# A nanobody against a putative pterin-4-alpha-carbinolamine dehydratase

The surface this nanobody covers takes in a strand, parts of two helices, neighboring loops and the C terminus of its target, a putative bacterial pterin-4-alpha-carbinolamine dehydratase. The structures and binding effects below may be plausible, but all are computed and none is measured.

Target sequence: MQLTEEQINELLRGHPDWARNGDGIERTFEFGSFVAAFGFMSSVALISENLFHHPEWRNVYGTVQIRITDHDAGGISTNDLAWIERVDALL

Starting nanobody: QVQLVETGGGLVQAGGSLRLSCAASGSTFSIRRMGWFRQAPGKEREFVATITMIFNVLYYADSVKGRFTISRDNGKNMVYLQMHSLKPEDTAIYYCAASLSGISNRVEDMDYWGQGTQVTVSS

Modelled complex:
């Protein structure tokens, strides 16, 4: 279910390391090594497959850039929130 | 209850380096994020760098990126801030902080604070 603007603002308040950019929510993660970054990405991949909700992402060495959006809902949705909550629990 | 103790502050010339250490003791298994904040005279306390405890995700304030490195000992509750290319504007009291929630780098989301260590960078 697509979130309203007020619901998106509440989501960001509760998850302040994530930021909105257009119809998606983004975050950049920095790690001290490639192994740490890849281990994190592997855990995120399992979460994403479990939820059947997958991010756009890019990794260079210890930097992982992630964007999540709900293409089927046409914007930020409850699926994005569920995904963000699972990923934040990894940290 | 968690206690945080900083060491390593001092006087250094601009361009120099310092390494700060923070030891956490007490009920440390609940800590989700640790890091460094600083307060210059007449200014509010500000975020410098933090690290998360499960995946060691690193965060830096823009003003220190590329010059400061946060790290921790695996298996110990020690967090370090390696500072290079120090500038007079880095002069401040540096505080170690810990968050049980790990949700943000905001001052108000930190649950425990050390006493602080003075870093003075002369020109």
């Amino acid at each position: 279910m697509q979130l309203t603007e007020e619901q998106i603002n509440e989501l960001l308040r509760g998850h302040p390391d994530w930021a909105r950019n257009g119809d998606g929510i983004e975050r950049t993660f920095e790690f001290g090594s490639f192994v740490a970054a890849f281990g994190f990405m592997s855990s995120v991949a399992l979460i994403s497959e479990n939820l059947f909700h997958h991010p756009e992402w890019r990794n260079v060495y210890g930097t992982v850039q992630i964007r999540i959006t709900d293409h089927d809902a046409g914007g930020i949705s409850t699926n994005d929130l569920a995904w963000i909550e699972r990923v934040d629990a990894l940290l | 209850q968690v206690q945080l103790v900083e060491t390593g502050g001092g006087l250094v010339q601009a361009g120099g380096s310092l390494r700060l250490s923070c030891a956490a003791s007490g009920s440390t298994f609940s800590i989700r994020r640790m890091g460094w904040f600083r307060q210059a005279p007449g200014k509010e306390r500000e975020f410098v760098a933090t690290i998360t405890m499960i995946f060691n995700v690193l965060y830096y304030a823009d003003s220190v990126k590329g010059r400061f490195t946060i790290s921790r000992d695996n298996g110990k509750n020690m967090v370090y801030l390696q500072m290079h290319s120090l500038k007079p504007e880095d002069t401040a009291i540096y505080y170690c902080a810990a968050s049980l929630s790990g949700i943000s780098n905001r001052v108000e989301d930190m649950d425990y604070w050390g006493q602080g260590t003075q870093v003075t960078v002369s020109s």

Residues are numbered sequentially along each chain, without an antibody numbering scheme. Every mutation is in the nanobody, and each step is compared with the current lead, the best design up to that point.

At the start, the nanobody's CDR2 loop lies along target F29, E30 and F31 and reaches the terminal L90 and L91. In CDR1, R32 hydrogen-bonds to the backbone of target A89, and R33 forms a salt bridge with target D17. CDR3 rests against target P16.

## CDR2 along the strand and helices

Step 1. What does F55L do in CDR2?

Prediction: The complex is about as stable as before, and the starting design remains the current lead. F55 lies against target G39, F40, S43 and L90. Leucine keeps F40 and L90 and adds L91, including a backbone hydrogen bond. A smaller hydrophobic side chain apparently serves this patch about equally well.

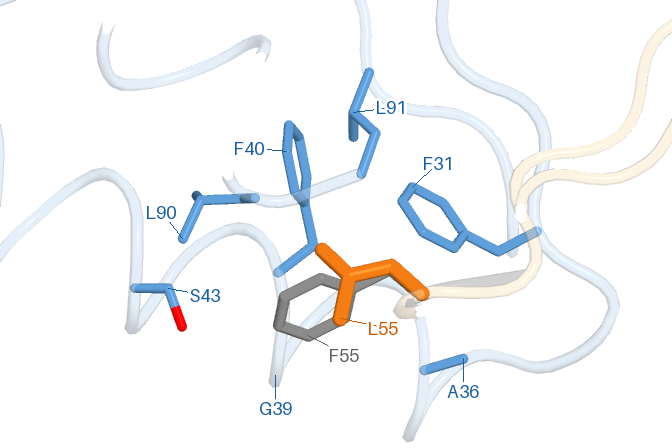
F55L near target F40, L90 and L91, with the old side chain in gray, the new one in orange and target residues in blue. Each close-up shows one of several predicted models, with close polar atoms joined by dashes; the text goes by what most predictions agree on, which may be fewer bonds.

Step 2. How does N56F, next along the loop, affect the complex?

Prediction: N56F is predicted to destabilize it and is dropped. N56 only grazes target E30 and F31, and the variant cannot be placed reliably on the target. A bulky ring may suit this turn less than a small polar group, though the contacts give no clear cause.

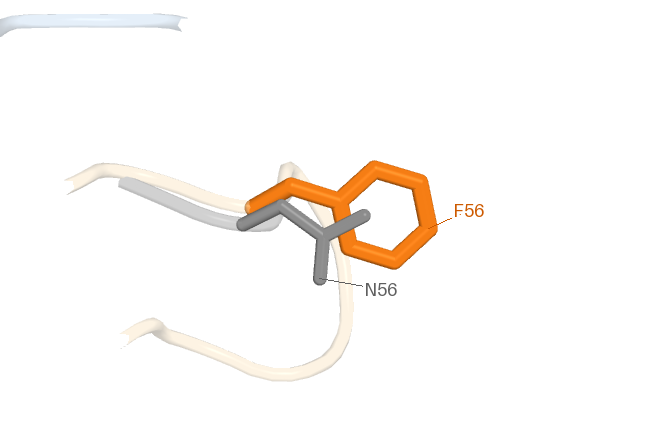
Close-up of N56F, with no target residue near enough to be drawn.

Step 3. What follows from L58I in CDR2?

Prediction: The swap is expected to destabilize the complex, so leucine stays. L58 pairs its backbone with target E30 and rests on E30 and F31. With isoleucine, the binding arrangement becomes uncertain. Branching closer to the backbone may alter the fit against the target strand.

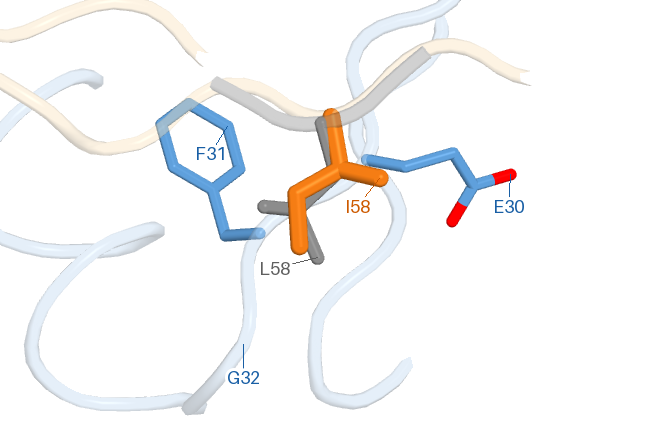
L58I beside target E30, F31 and G32.

Step 4. What is the effect of Y59D, at the end of CDR2?

Prediction: Y59D is predicted to destabilize the complex and is set aside. Y59 leans on target D17 and R27 and hydrogen-bonds to R27, whereas the variant has no dependable placement. Aspartate might seem a partner for R27, but it also brings negative charge toward D17, a possible source of repulsion.

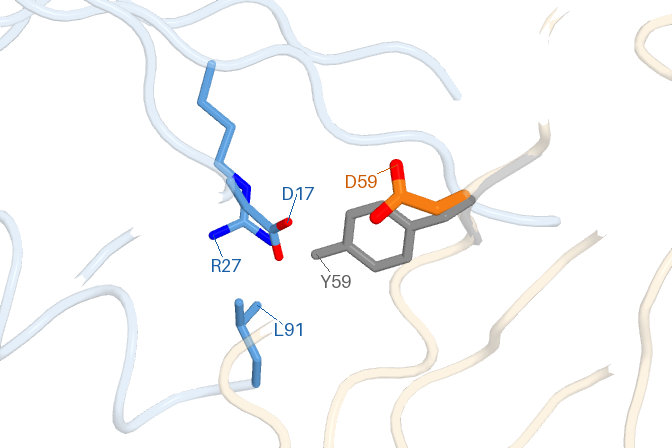
Y59D laid onto the earlier design's pose, with target D17, R27 and L91.

Step 5. How does N56D+L100E+I103P, spanning CDR2 and CDR3, fare?

Prediction: Together these are modelled as destabilizing, and none is kept. Beforehand, N56 skims target E30 and F31, L100 has no lasting contact, and I103 sits on target P16. Afterward the model cannot settle on an arrangement. Proline could distort CDR3, but the mutations cannot be judged separately here.

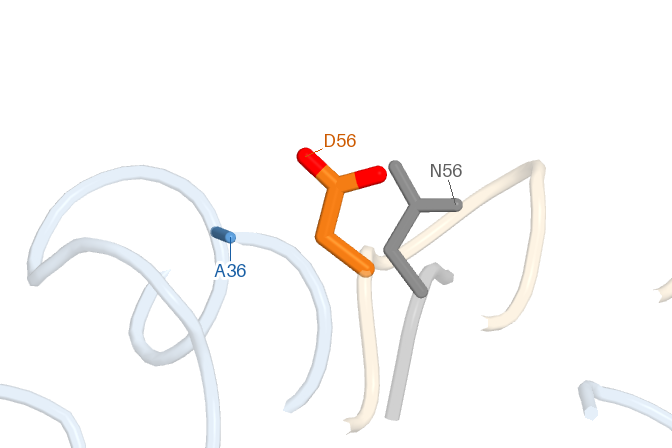
The N56D mutation, with target A36.

Step 6. What happens with I54R+N56D in CDR2?

Prediction: The pair is predicted to stabilize the complex and becomes the current lead. I54 lies against target L90 and L91, with a backbone hydrogen bond to L91. R54 still rests on L91 but hydrogen-bonds to the backbone of A89, while nanobody T52 loosens its contact with L91. D56 merely brushes target E30, F31 and G32. Arginine plausibly suits the exposed carbonyls at a helix end, although neither mutation is tested alone.

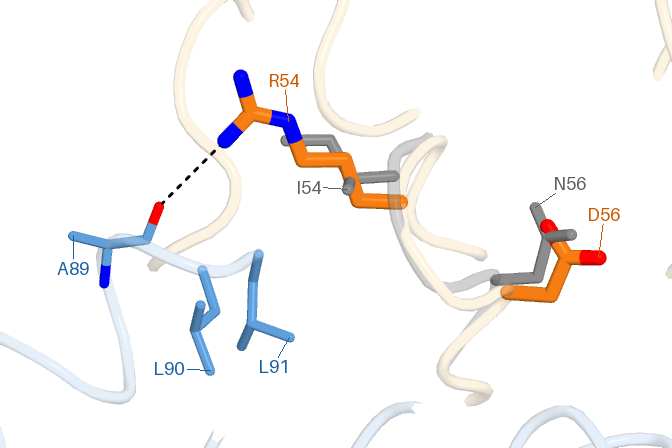
I54R+N56D, with target A89, L90 and L91.

Step 7. What does L58T do at the target strand?

Prediction: It is expected to destabilize the complex severely, and L58 is retained. Leucine's backbone bond to target E30 and its contacts with E30 and F31 give way to an unresolved arrangement. Threonine branches early, as isoleucine does, and offers less nonpolar surface. Both results suggest that leucine's shape matters.

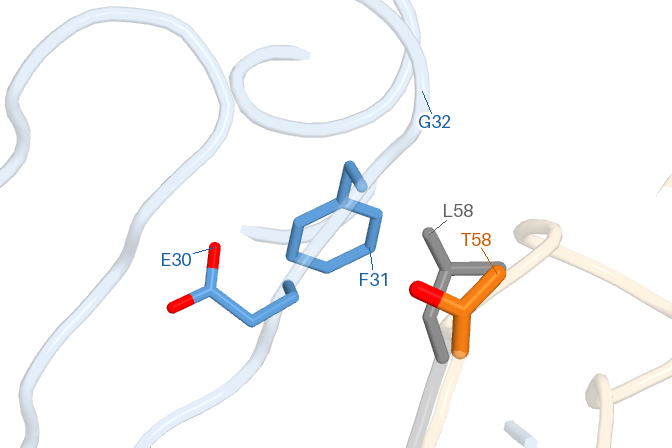
L58T beside target E30, F31 and G32.

## CDR3 and the loop around target P16

Step 8. How does the complex respond to S104G in CDR3?

Prediction: S104G is predicted to stabilize the complex and joins the current lead. Serine lightly touches target P16, and glycine lightly touches D17 instead. Such faint contacts do not explain the gain. Glycine may let the loop adopt a backbone shape that other residues find costly.

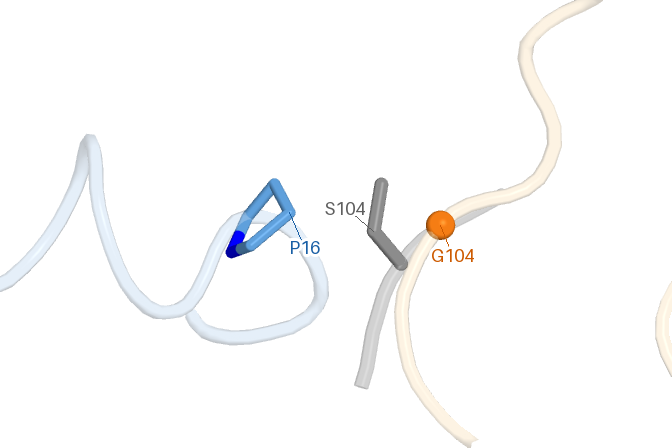
S104G next to target P16.

Step 9. What comes of R32T+G102S+G104R, in CDR1 and CDR3?

Prediction: The modelled effect is destabilizing, so the current lead stands. R32 hydrogen-bonds to the backbone of target A89 and L91, but T32 makes no lasting contact, and S102 loses glycine's light touch on L91. R104 reaches target P16 and the backbone of R13, while nanobody I103 leaves target D88. The new contacts apparently fail to offset what is lost.

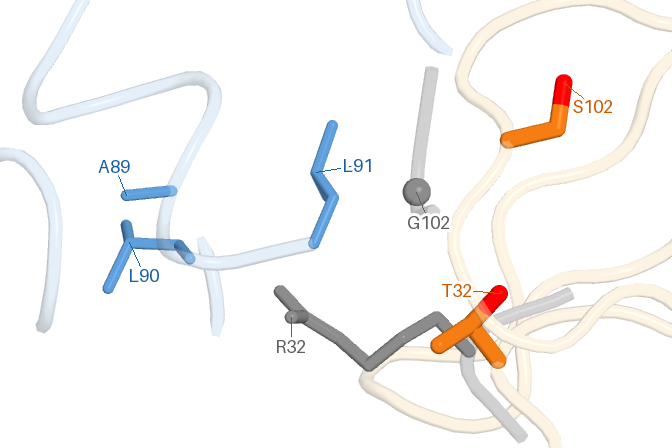
R32T and G102S, with target A89, L90 and L91.

Step 10. And what of D56N+G102S+G104Y, in CDR2 and CDR3?

Prediction: This set is predicted to destabilize the complex and is discarded. Position 56 stays marginal, and S102 sits more fully against target L91. Y104 trades a faint contact with target D17 for contact with P16 and a hydrogen bond to the R13 backbone. Nanobody I103 again leaves target D88. Replacing the two glycines may reshape CDR3, but no single cause is isolated.

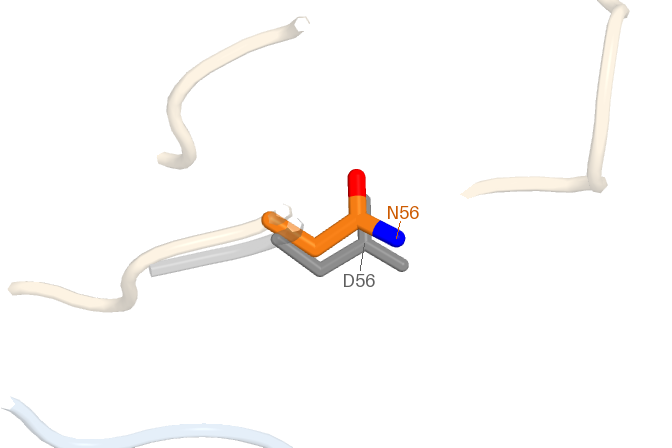
Close-up of D56N, with no target residue within drawing range.

## Around the target's C terminus

Step 11. What does R32M+T52Y+Y59K do across CDR1 and CDR2?

Prediction: A large destabilization is predicted, and the mutations are left behind. In the current lead, R32 bonds to the backbone of target A89 and L91, T52 grazes L91, and Y59 bonds to target D17 and R27. The variant has no trustworthy placement. Methionine cannot supply arginine's hydrogen bonds, tyrosine may crowd L91, and lysine may repel R27; any of these could contribute.

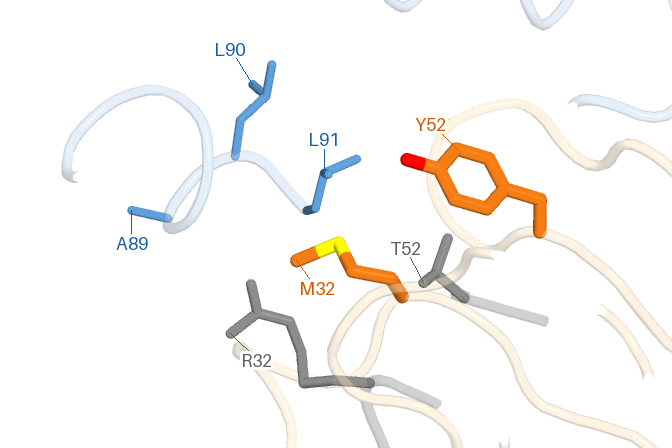
R32M and T52Y near target A89, L90 and L91.

Step 12. What is the effect of R32I alone in CDR1?

Prediction: R32I is expected to destabilize the complex, so arginine stays. The hydrogen bonds to target A89 and L91 shrink to a glancing contact with L91. Nanobody T52 and V57 settle against L91, but Y59 loses its bond to target D17 and I103 its contact with D88. The target's backbone here seems to need a long hydrogen-bond donor.

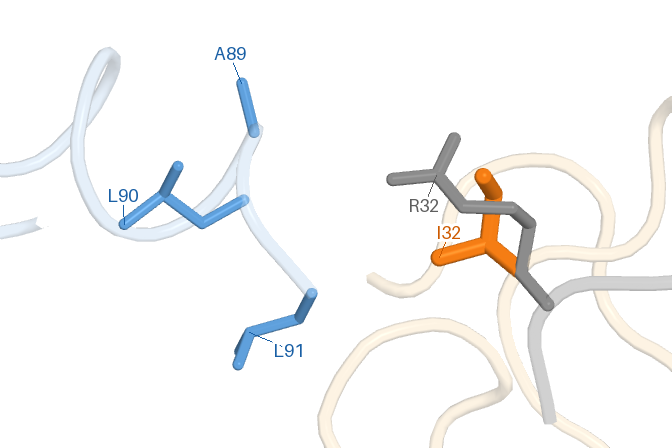
R32I near target A89, L90 and L91.

Step 13. How does F55G+N105I, in CDR2 and CDR3, turn out?

Prediction: The pair is predicted to destabilize the complex greatly and is not adopted. F55 covers target G39 and F40, while N105 only skims D17. The variant's position on the target is uncertain. Glycine, unlike leucine, would leave the hydrophobic patch uncovered, though N105I may share responsibility.

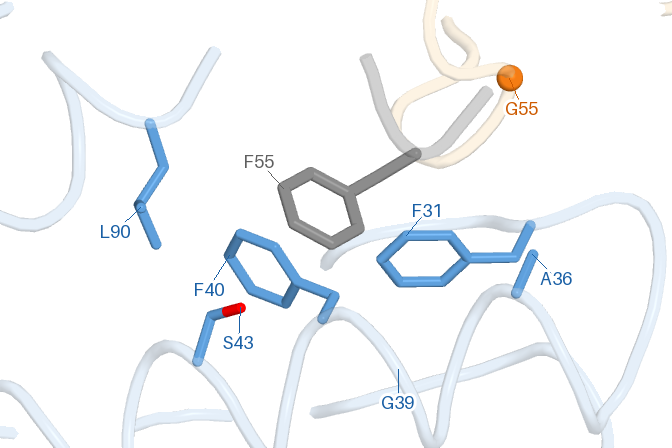
F55G laid onto the earlier design's pose, with target residues including F31, G39 and F40.

Step 14. What follows from M53R in CDR2?

Prediction: M53R is modelled as stabilizing the complex and enters the current lead. Methionine has no persistent contact, and arginine only brushes target L91. Nearby, nanobody R32 shifts a hydrogen bond from the backbone of target L91 to that of D88, and T52 closes on L91. Meanwhile, L58 loses target F31 and Y59 its bond to D17. These mixed changes leave the cause open, though positive charge may suit the target's terminal carboxylate.

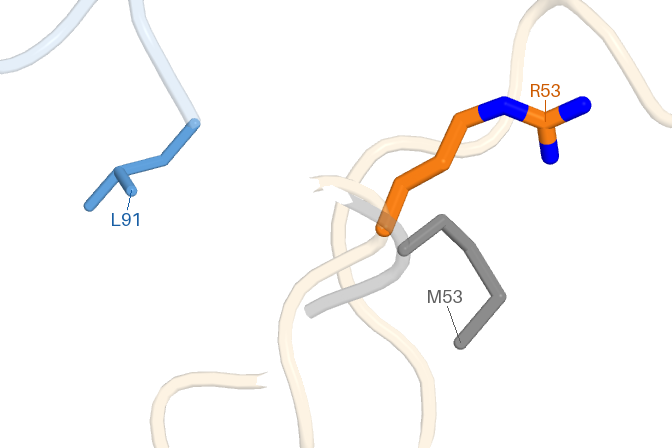
M53R beside target L91.

## CDR3 and the flanks of the interface

Step 15. What happens with Y59L+G104N, in CDR2 and CDR3?

Prediction: The combination is predicted to destabilize the complex and is dropped. L59 lacks tyrosine's hydrogen bond to target R27 and only grazes D17. G104, which in the current lead bonds through its backbone to target D17, gives way to an asparagine resting on P16. Nanobody R32, T52 and R54 also lose contacts around the target's C terminus, suggesting a wider shift.

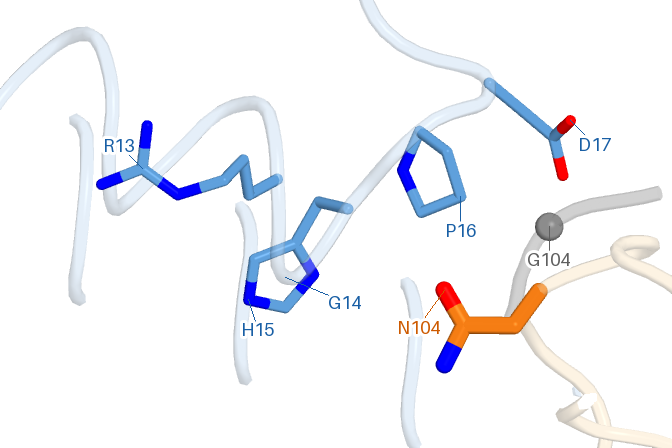
G104N beside the target segment from R13 to D17.

Step 16. What does L100E alone do in CDR3?

Prediction: Computed stability is essentially unchanged, as is the current lead. Neither side chain holds a contact with the target, which probably explains the tolerance. Nanobody L58 regains target F31 without a clear benefit.

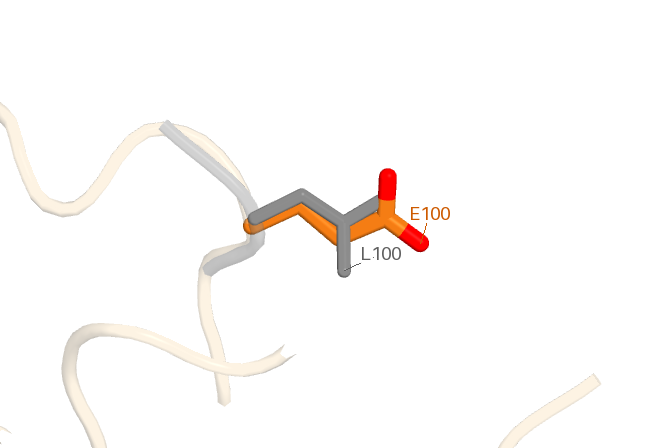
Close-up of L100E, with no target residue close enough to appear.

Step 17. How does Y59S+L100E+I103L, in CDR2 and CDR3, fare?

Prediction: These mutations are predicted to stabilize the complex, and all pass into the current lead. S59 gives up the hydrogen bond to target R27, and E100 stays clear of the target. L103 keeps isoleucine's contact with target P16 and also reaches D88. Since L100E alone is neutral, the gain probably involves Y59S, I103L or both. The bond to R27 appears dispensable here, so Y59D may suffer more from its charge than from the missing ring.

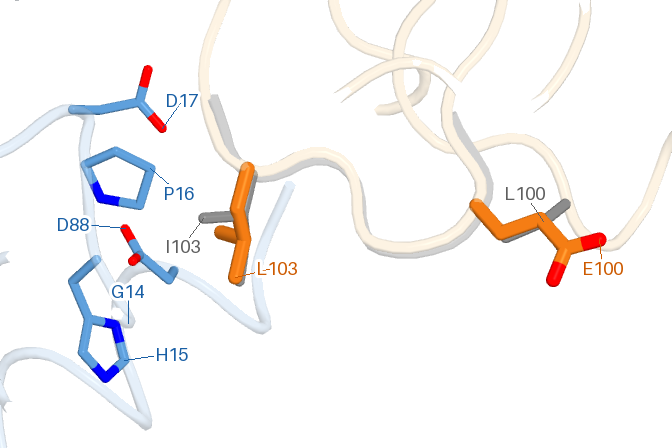
I103L and L100E, with target G14 to D17 and D88.

Step 18. What is the effect of G104S in CDR3?

Prediction: Restoring serine is expected to destabilize the complex, so glycine remains. The backbone hydrogen bond to target D17 is replaced by contact with P16. Serine, arginine, tyrosine and asparagine all meet P16 from this position, suggesting that a side chain keeps the backbone from approaching D17.

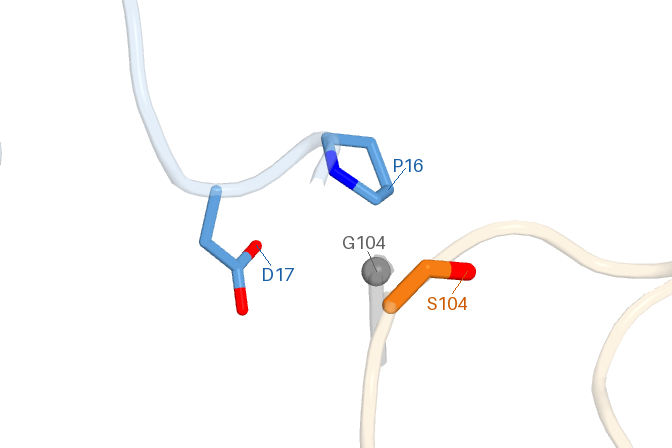
G104S beside target P16 and D17.

Step 19. What comes of R32N+R54H+V57L, in CDR1 and CDR2?

Prediction: The trio is predicted to destabilize the complex sharply and is not kept. N32 merely grazes target L91, losing arginine's bonds to the D88 and A89 backbone. H54 keeps its contacts with target L90 and L91 but loses the bonds to the A89 and L90 backbone. L57 adds target E30 to valine's F29, F31 and L91, while nanobody L58 stops resting on E30. Losing both arginines is the likeliest cause, though it is not isolated.

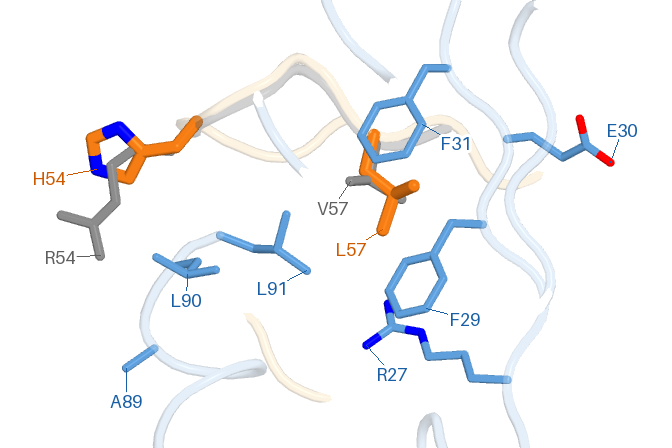
V57L and R54H, with target residues including F29, F31, L90 and L91.

## What the target wants from a binder

The best design overall comes from step 17 and carries M53R+I54R+N56D+Y59S+L100E+I103L+S104G. It is predicted to form a far more stable complex than the starting nanobody, and its interface is modelled with confidence.

Final nanobody: QVQLVETGGGLVQAGGSLRLSCAASGSTFSIRRMGWFRQAPGKEREFVATITRRFDVLSYADSVKGRFTISRDNGKNMVYLQMHSLKPEDTAIYYCAASESGLGNRVEDMDYWGQGTQVTVSS

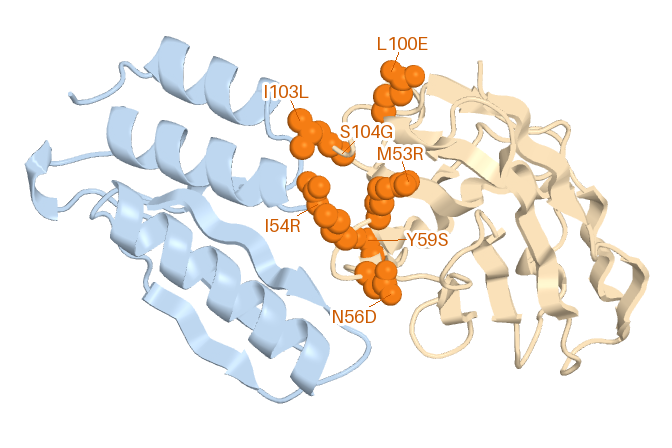
The whole final complex, with the target in pale blue, the nanobody in pale orange and side chains that differ from the start as orange spheres.

The predictions favor long, positively charged hydrogen-bond donors at the target's C terminus. Nanobody R32 and R54 engage the backbone from target D88 to L90, and arginine is also preferred over methionine at 53.

They also favor hydrophobic cover for target F29, F31, F40 and L91, supplied by nanobody F55 and V57, with leucine a comparable option at 55 in the starting design. Position 58 does best as leucine, its backbone paired with target E30. At the target's P16 and D17, the favored arrangement has nanobody L103 bridging P16 and D88, G104 bonding to D17, and R33 keeping its salt bridge, although R33 is never varied.

The predictions argue against replacing R32, early branching at 58, phenylalanine at 56, aspartate at 59 and a side chain at 104. Glycine at 55 and proline at 103 are also suspect, though each is tested only alongside other mutations.